# Side-chain changes in a minibinder against a DUF596 protein

The target is a DUF596 domain-containing protein from Enterobacterales, possibly just one domain of it: MLYSDEEYELFSQELDGSSVGTIWSAMIPENFNGKKISYDEKKGYFLELLQRLMQDGKIKLGKHDRLLDGSIDKQIDMYRKAMPSCEQEMYYGLWFTFEECPGGAVWIYDDGYQDWT

The starting design, our first baseline, is a 67-residue minibinder: SPHALGRPHSPSMRRILERRVRQVLKVLRKIYGDGMTVEEIKAHLRKFFSRRDIDVAFELLAEILAE

Modelled complex:
Amino acid sequence: MLYSDEEYELFSQELDGSSVGTIWSAMIPENFNGKKISYDEKKGYFLELLQRLMQDGKIKLGKHDRLLDGSIDKQIDMYRKAMPSCEQEMYYGLWFTFEECPGGAVWIYDDGYQDWT
Amino acid sequence: SPHALGRPHSPSMRRILERRVRQVLKVLRKIYGDGMTVEEIKAHLRKFFSRRDIDVAFELLAEILAE
């Protein structure tokens, strides 16, 4: 809903193989016609992108050499609840390396290769 | 292979990665001080960037440090 199909396809192709920290860094005003976006908007865009990538089978979430359990919706809800309340506490994406982060991106390819970023 | 590792980075993606390297470097300097060697900075960057992005991140780091 926050992304047109064209915008989603562009992000999917450009961020293919990237870590969640890089995906987070792509949620900047320049990518939304220069419109200043709030932390809550950026968080919404980020989580919607992860959810669509997961729904399309492009990524899974993983931590400690194990893929996360549960439905995509439950995993995204877990992520939403774990993320800090403000941008400052994201530490420019360092937060994704903290124990509080539910998981990182694991890119899934047609030949069965999994890229644990 | 068809994996993302061999795909070139677009100019837009390269700008995103540059911004990311600058942001990470700022955080690292705040935490560890201004005395890190280039090799120490690179070791930290490996934790923030995927295999696809890390070599470009190292190129961008070199450019930033030469400013």

The target site combines an acidic, polar stretch from Glu14 to Ser19, a helical surface from Gly21 to Ala26, a hydrophobic patch around Tyr92 and Leu94, and a strand region bearing Tyr109, Tyr113 and Asp115. Below, residues are the binder's unless marked as the target's.

Structures and outcomes alike are computed, not measured: each effect comes from comparing how a prediction rates two interfaces.

## Mutant 1

A4N, K26M and S50T leave the modelled interaction about level, so the baseline stays. Asn4 trades packing against target Asp16 for a hydrogen bond to target Tyr109, while Met26 touches target Tyr92 as lysine did. Thr50 loses serine's hydrogen bond to the backbone of target Gly17. Other contacts come and go, and may cancel out.

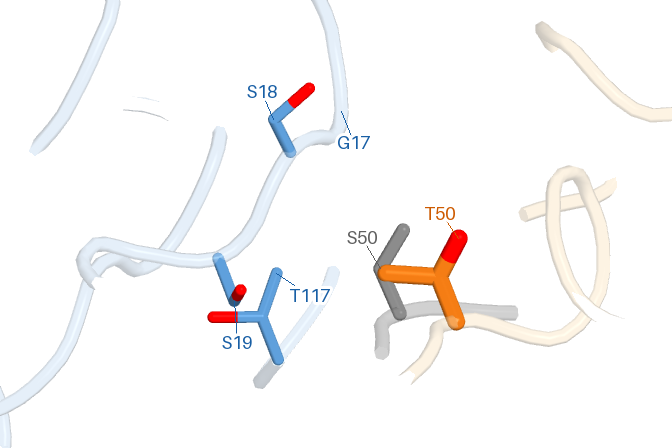
S50T beside target Gly17, Ser18 and Thr117, with the old side chain gray, the new orange and target residues blue. Here and below, any dashes link polar atoms that lie close in one sampled model; a bond that most other predictions lack is treated as absent in the text.

## Mutant 2

H3M, A4N and R20S come out behind in the prediction. In the baseline, His3 hydrogen-bonds to target Asp111, and Arg20 to the backbones of target Gly21 and Tyr92. Methionine cannot donate such a bond and serine lacks arginine's reach, although the mutant has no reliable pose to confirm either loss.

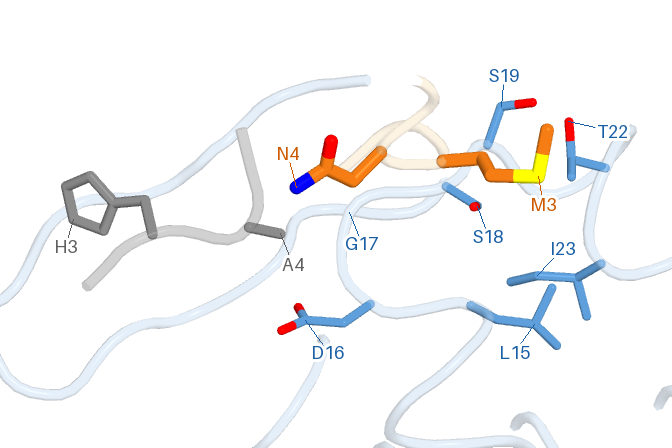
H3M and A4N laid onto the baseline pose, with target Leu15, Asp16 and Gly17.

## Mutant 3

H3S, R19D and R20M are disfavored by the calculation. His3 and Arg20 again give way, along with Arg19, which lay against target Ile28. Short, charged aspartate seems a poor partner for isoleucine, but the new contacts are uncertain.

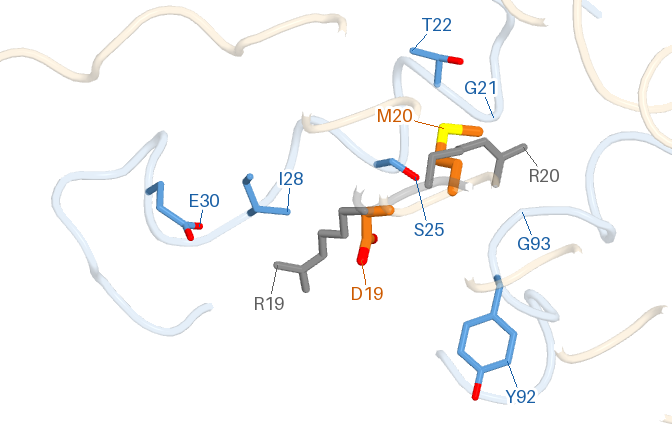
R20M and R19D with target Gly21, Ser25, Ile28 and Tyr92.

## Mutant 4

With I16V, R19H and Q23I, the modelled interaction gets stronger, and this mutant becomes the baseline. The smaller Val16 still meets target Ser25 and Ala26, while His19 loses arginine's contact with target Ile28. Ile23 offers target Tyr92 a nonpolar surface, and Val27 moves from that ring to target Leu94. Two hydrogen bonds disappear elsewhere, so the contacts do not readily explain the gain.

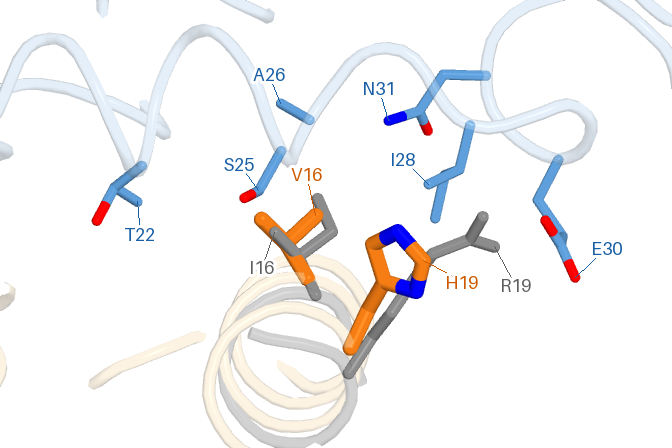
I16V and R19H with target Ser25, Ala26 and Ile28.

## Mutant 5

H3Y, V16W and R20T fall far behind in the prediction. The binder can no longer be placed with confidence. Tryptophan may be too bulky for valine's spot against target Ser25 and Ala26, but the hydrogen bonds of His3 and Arg20 are also at stake.

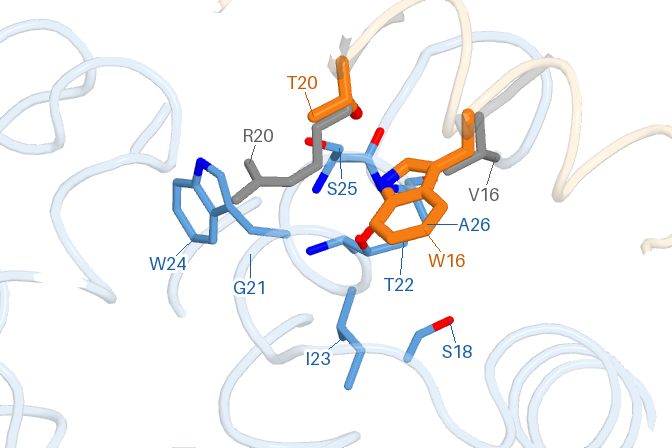
V16W and R20T overlaid on the baseline pose, with target Gly21, Ser25 and Ala26.

## Mutant 6

H19Y, R20G and I23Q make the modelled interaction far stronger, and all three enter the baseline. Where histidine had no steady partner, Tyr19 rests against target Ser25 and Ile28. Gly20 gives up arginine's bond to target Gly21 and only grazes target Ser25, while the restored Gln23 keeps contact with target Tyr92.

Further along, Val24 now meets target Leu94, and Val27 shifts to target Tyr91 and Tyr92. Adding a broad ring while removing its long neighbor may let the helix settle better, though no change can take sole credit.

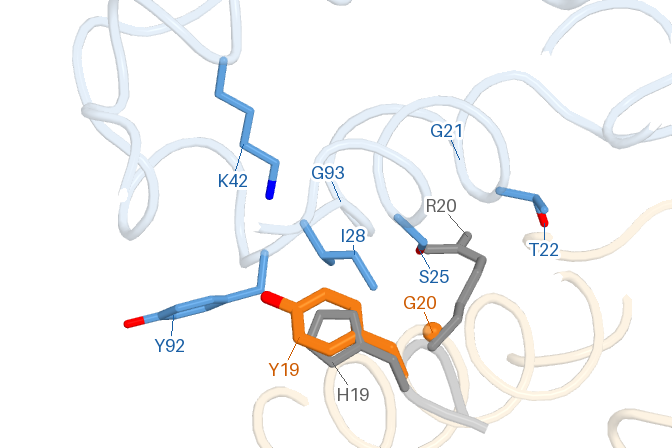
R20G and H19Y with target Gly21, Ser25 and Ile28.

## Mutant 7

The calculation strongly disfavors S12Y, R51H and D53T. Ser12 only brushed target Glu14, but Arg51 formed a salt bridge with target Asp115, and Asp53 a hydrogen bond with target Ser18. Histidine, shorter and mostly neutral, probably cannot replace that bridge. No dependable pose emerges to check.

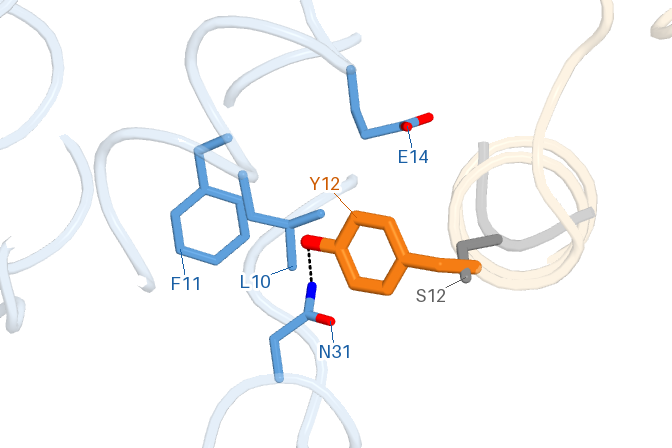
S12Y with target Leu10, Phe11 and Glu14.

## Mutant 8

With S10K, V24I and F48H, the modelled interaction gets much weaker, and its geometry is unclear. Ser10 hydrogen-bonded to target Glu14, while Phe48 nestled against target Gly21, Gly93, Leu94 and Thr97. A smaller, more polar ring may suit that surface poorly.

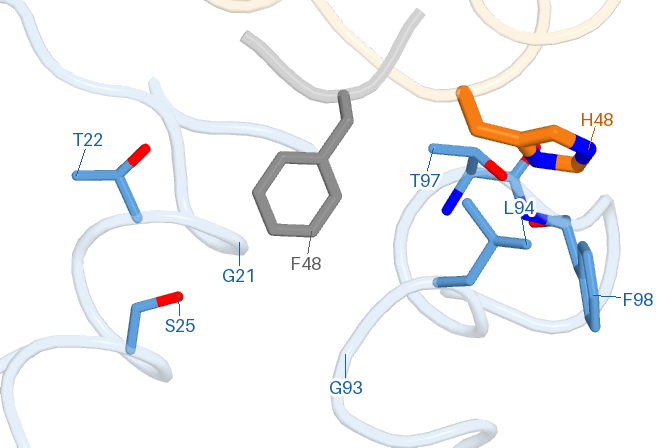
F48H placed on the baseline pose, with target Gly21, Gly93, Leu94 and Thr97.

## Mutant 9

V16Q, G20L and V27M come out far behind in the prediction, with no trustworthy pose. All three enlarge side chains on the helix face that met target Ser25, Ala26, Tyr91 and Tyr92, so crowding is a plausible cause.

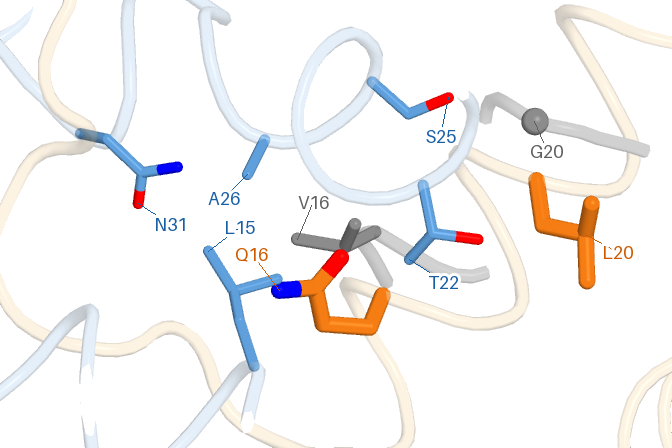
V16Q and G20L superimposed on the baseline pose, with target Thr22, Ser25 and Ala26.

## Mutant 10

Y19M, S50N and D53H are heavily disfavored by the calculation. They remove the ring lying on target Ile28 and two short side chains that hydrogen-bonded to target Gly17 and Ser18. Larger residues may fit that loop badly, though their placement is unresolved.

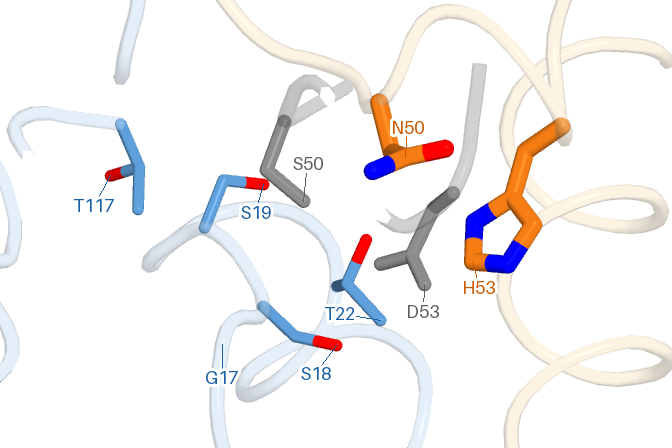
S50N and D53H laid onto the baseline pose, with target Gly17, Ser18 and Thr117.

## Mutant 11

H3I, R15Y and V24L sharply weaken the modelled interaction. Tyr15 gains contacts with target Ile28 and Glu30, and Leu24 still meets target Leu94. However, Ile3 loses histidine's hold on target Tyr109, Asp111 and Tyr113. The pose shifts, and Ala4, Arg7 and Ser10 lose their links to target Asp16 or Glu14. Releasing this loop probably outweighs the gains.

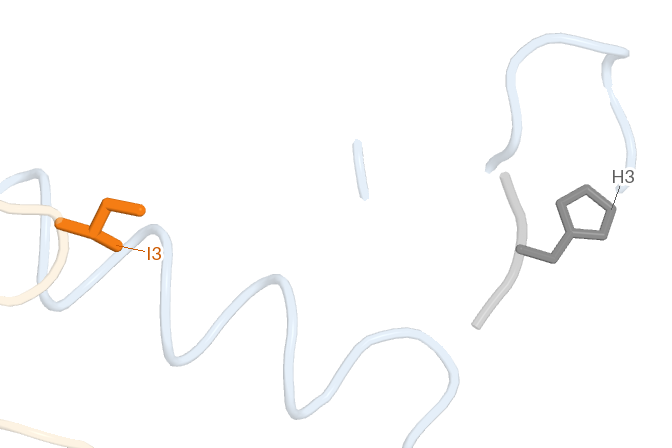
H3I with the old binder laid onto the new pose and no target residue close enough to draw.

## Mutant 12

The prediction puts R15H, L17T and Q23F far behind. Arg15 had no steady partner, Leu17 just skimmed target Thr22, and Gln23 lay against target Tyr92. With the new arrangement uncertain, these modest contacts do not explain the drop.

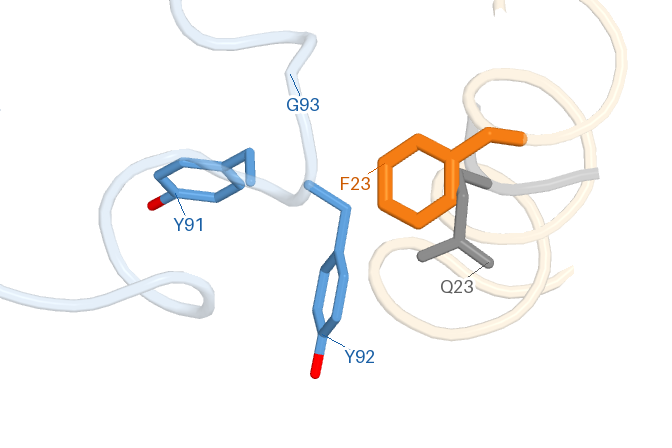
Q23F overlaid on the baseline pose, with target Tyr91, Tyr92 and Gly93.

## Mutant 13

Q23F, F48M and D53E give a much weaker modelled interaction and no credible pose. Methionine lacks the flat ring that sat against target Gly21 and Gly93. Glutamate keeps aspartate's charge, but its extra length may spoil the bond to target Ser18.

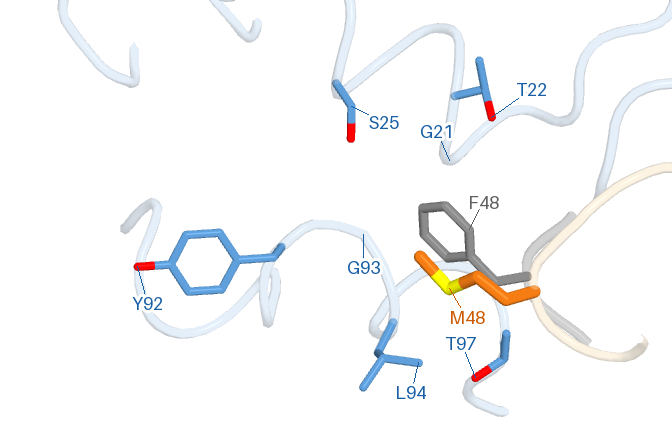
F48M with target Gly21, Gly93, Leu94 and Thr97.

## Mutant 14

K26I, R51Y and D53Y are strongly disfavored by the calculation. Lys26 had no stable contact, whereas Arg51 engaged target Tyr113 and Asp115, and Asp53 target Ser18. Bulky, neutral rings probably disrupt these polar pairings, though the model cannot say where they sit.

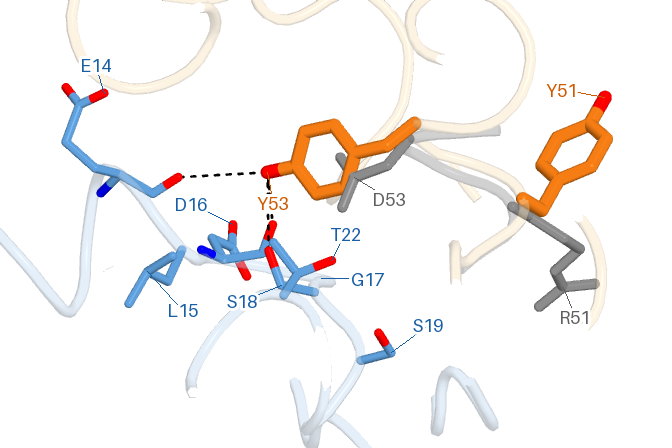
D53Y and R51Y with target Asp16, Gly17 and Ser18.

## Mutant 15

P2Y, Y19H and G20Y finish far behind in the prediction. Tyr2 gains a hydrogen bond to target Asp111, His19 keeps tyrosine's partners, and Tyr20 covers target Gly21, Thr22 and Ser25. Yet Val24 leaves target Leu94, and Val27 and Ile31 leave target Tyr91. The new contacts may come at the cost of better packing further along the helix.

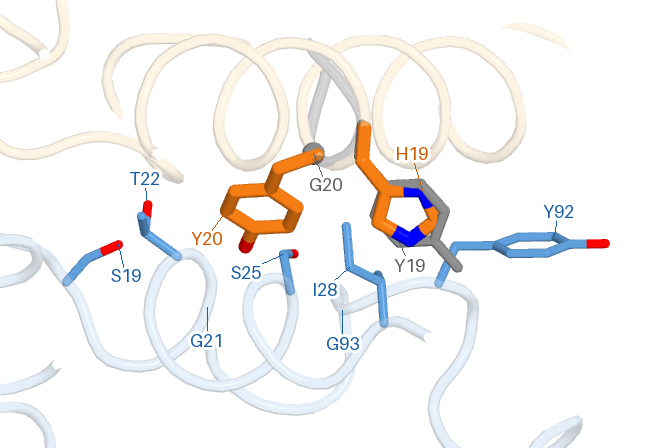
G20Y and Y19H with target Gly21, Thr22, Ser25 and Ile28.

## Mutant 16

After L17Q, V24L and L28D, the modelled interaction is much weaker. Leu24 retains contact with target Leu94, but Gln17 and Asp28 lose the leucines' light contacts. Phe48 also parts from target Leu94 and Thr97, and Asp53 from target Ser18. The replaced leucines may help hold the binder's helices in place.

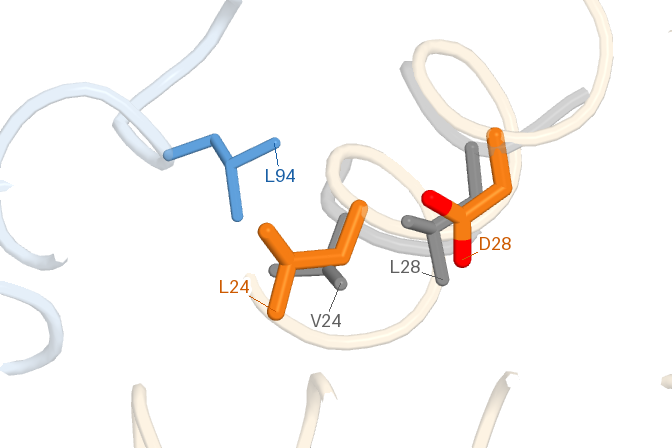
V24L and L28D with target Leu94.

## Mutant 17

The calculation heavily disfavors P2I, A4R and F48Y. Ile2, like proline, finds no steady partner, and Arg4 loses alanine's packing against target Asp16. Tyr48 adds hydrogen bonds to target Gly21 and Ser25 but loses target Thr97, while Ile31 leaves target Tyr91. Those bonds may not repay the cost of burying a hydroxyl.

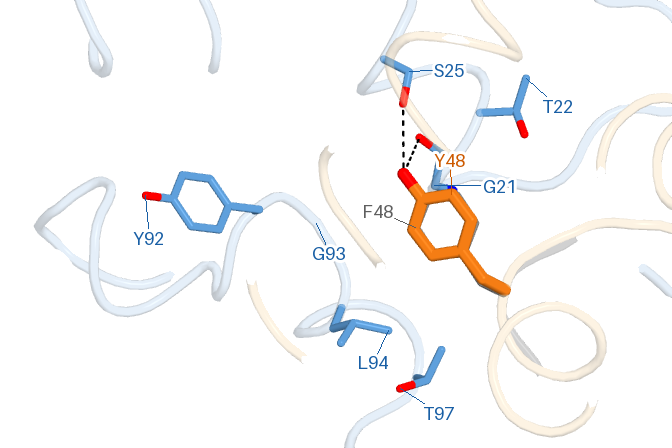
F48Y with target Gly21, Ser25, Leu94 and Thr97.

## What this target wants

Mutant 6 is the best design, predicted to be far ahead of the start with a confident interface. Its net changes are I16V, R19Y and R20G.

Its sequence: SPHALGRPHSPSMRRVLEYGVRQVLKVLRKIYGDGMTVEEIKAHLRKFFSRRDIDVAFELLAEILAE

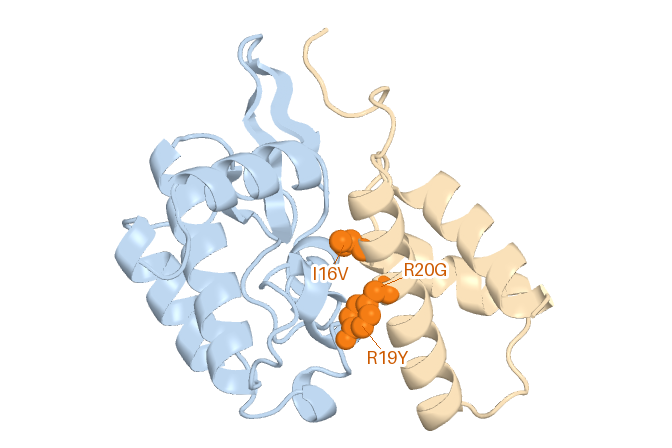
The final complex, with the target pale blue, the binder pale orange and side chains that differ from the start as orange spheres.

The predictions favor a close-fitting first helix: compact Val16, aromatic Tyr19 and Gly20 around target Ser25, then Gln23 and the nonpolar Val24, Val27 and Ile31 across target Tyr91, Tyr92 and Leu94. Beside them, position 48 does best with phenylalanine's plain ring.

They also favor a polar rim: His3 for target Asp111, positive Arg7 and Arg51 for target Asp16 and Asp115, and short hydrogen-bonding Ser10, Ser50 and Asp53 for target Glu14, Gly17 and Ser18.

Disfavored combinations add bulk at positions 16 or 20, make Leu17 or Leu28 polar, or replace His3, Phe48, Arg51 or Asp53. Because the changes come in groups, each preference is an inference, but extra contacts repeatedly fail to help in the predictions when existing ones are lost.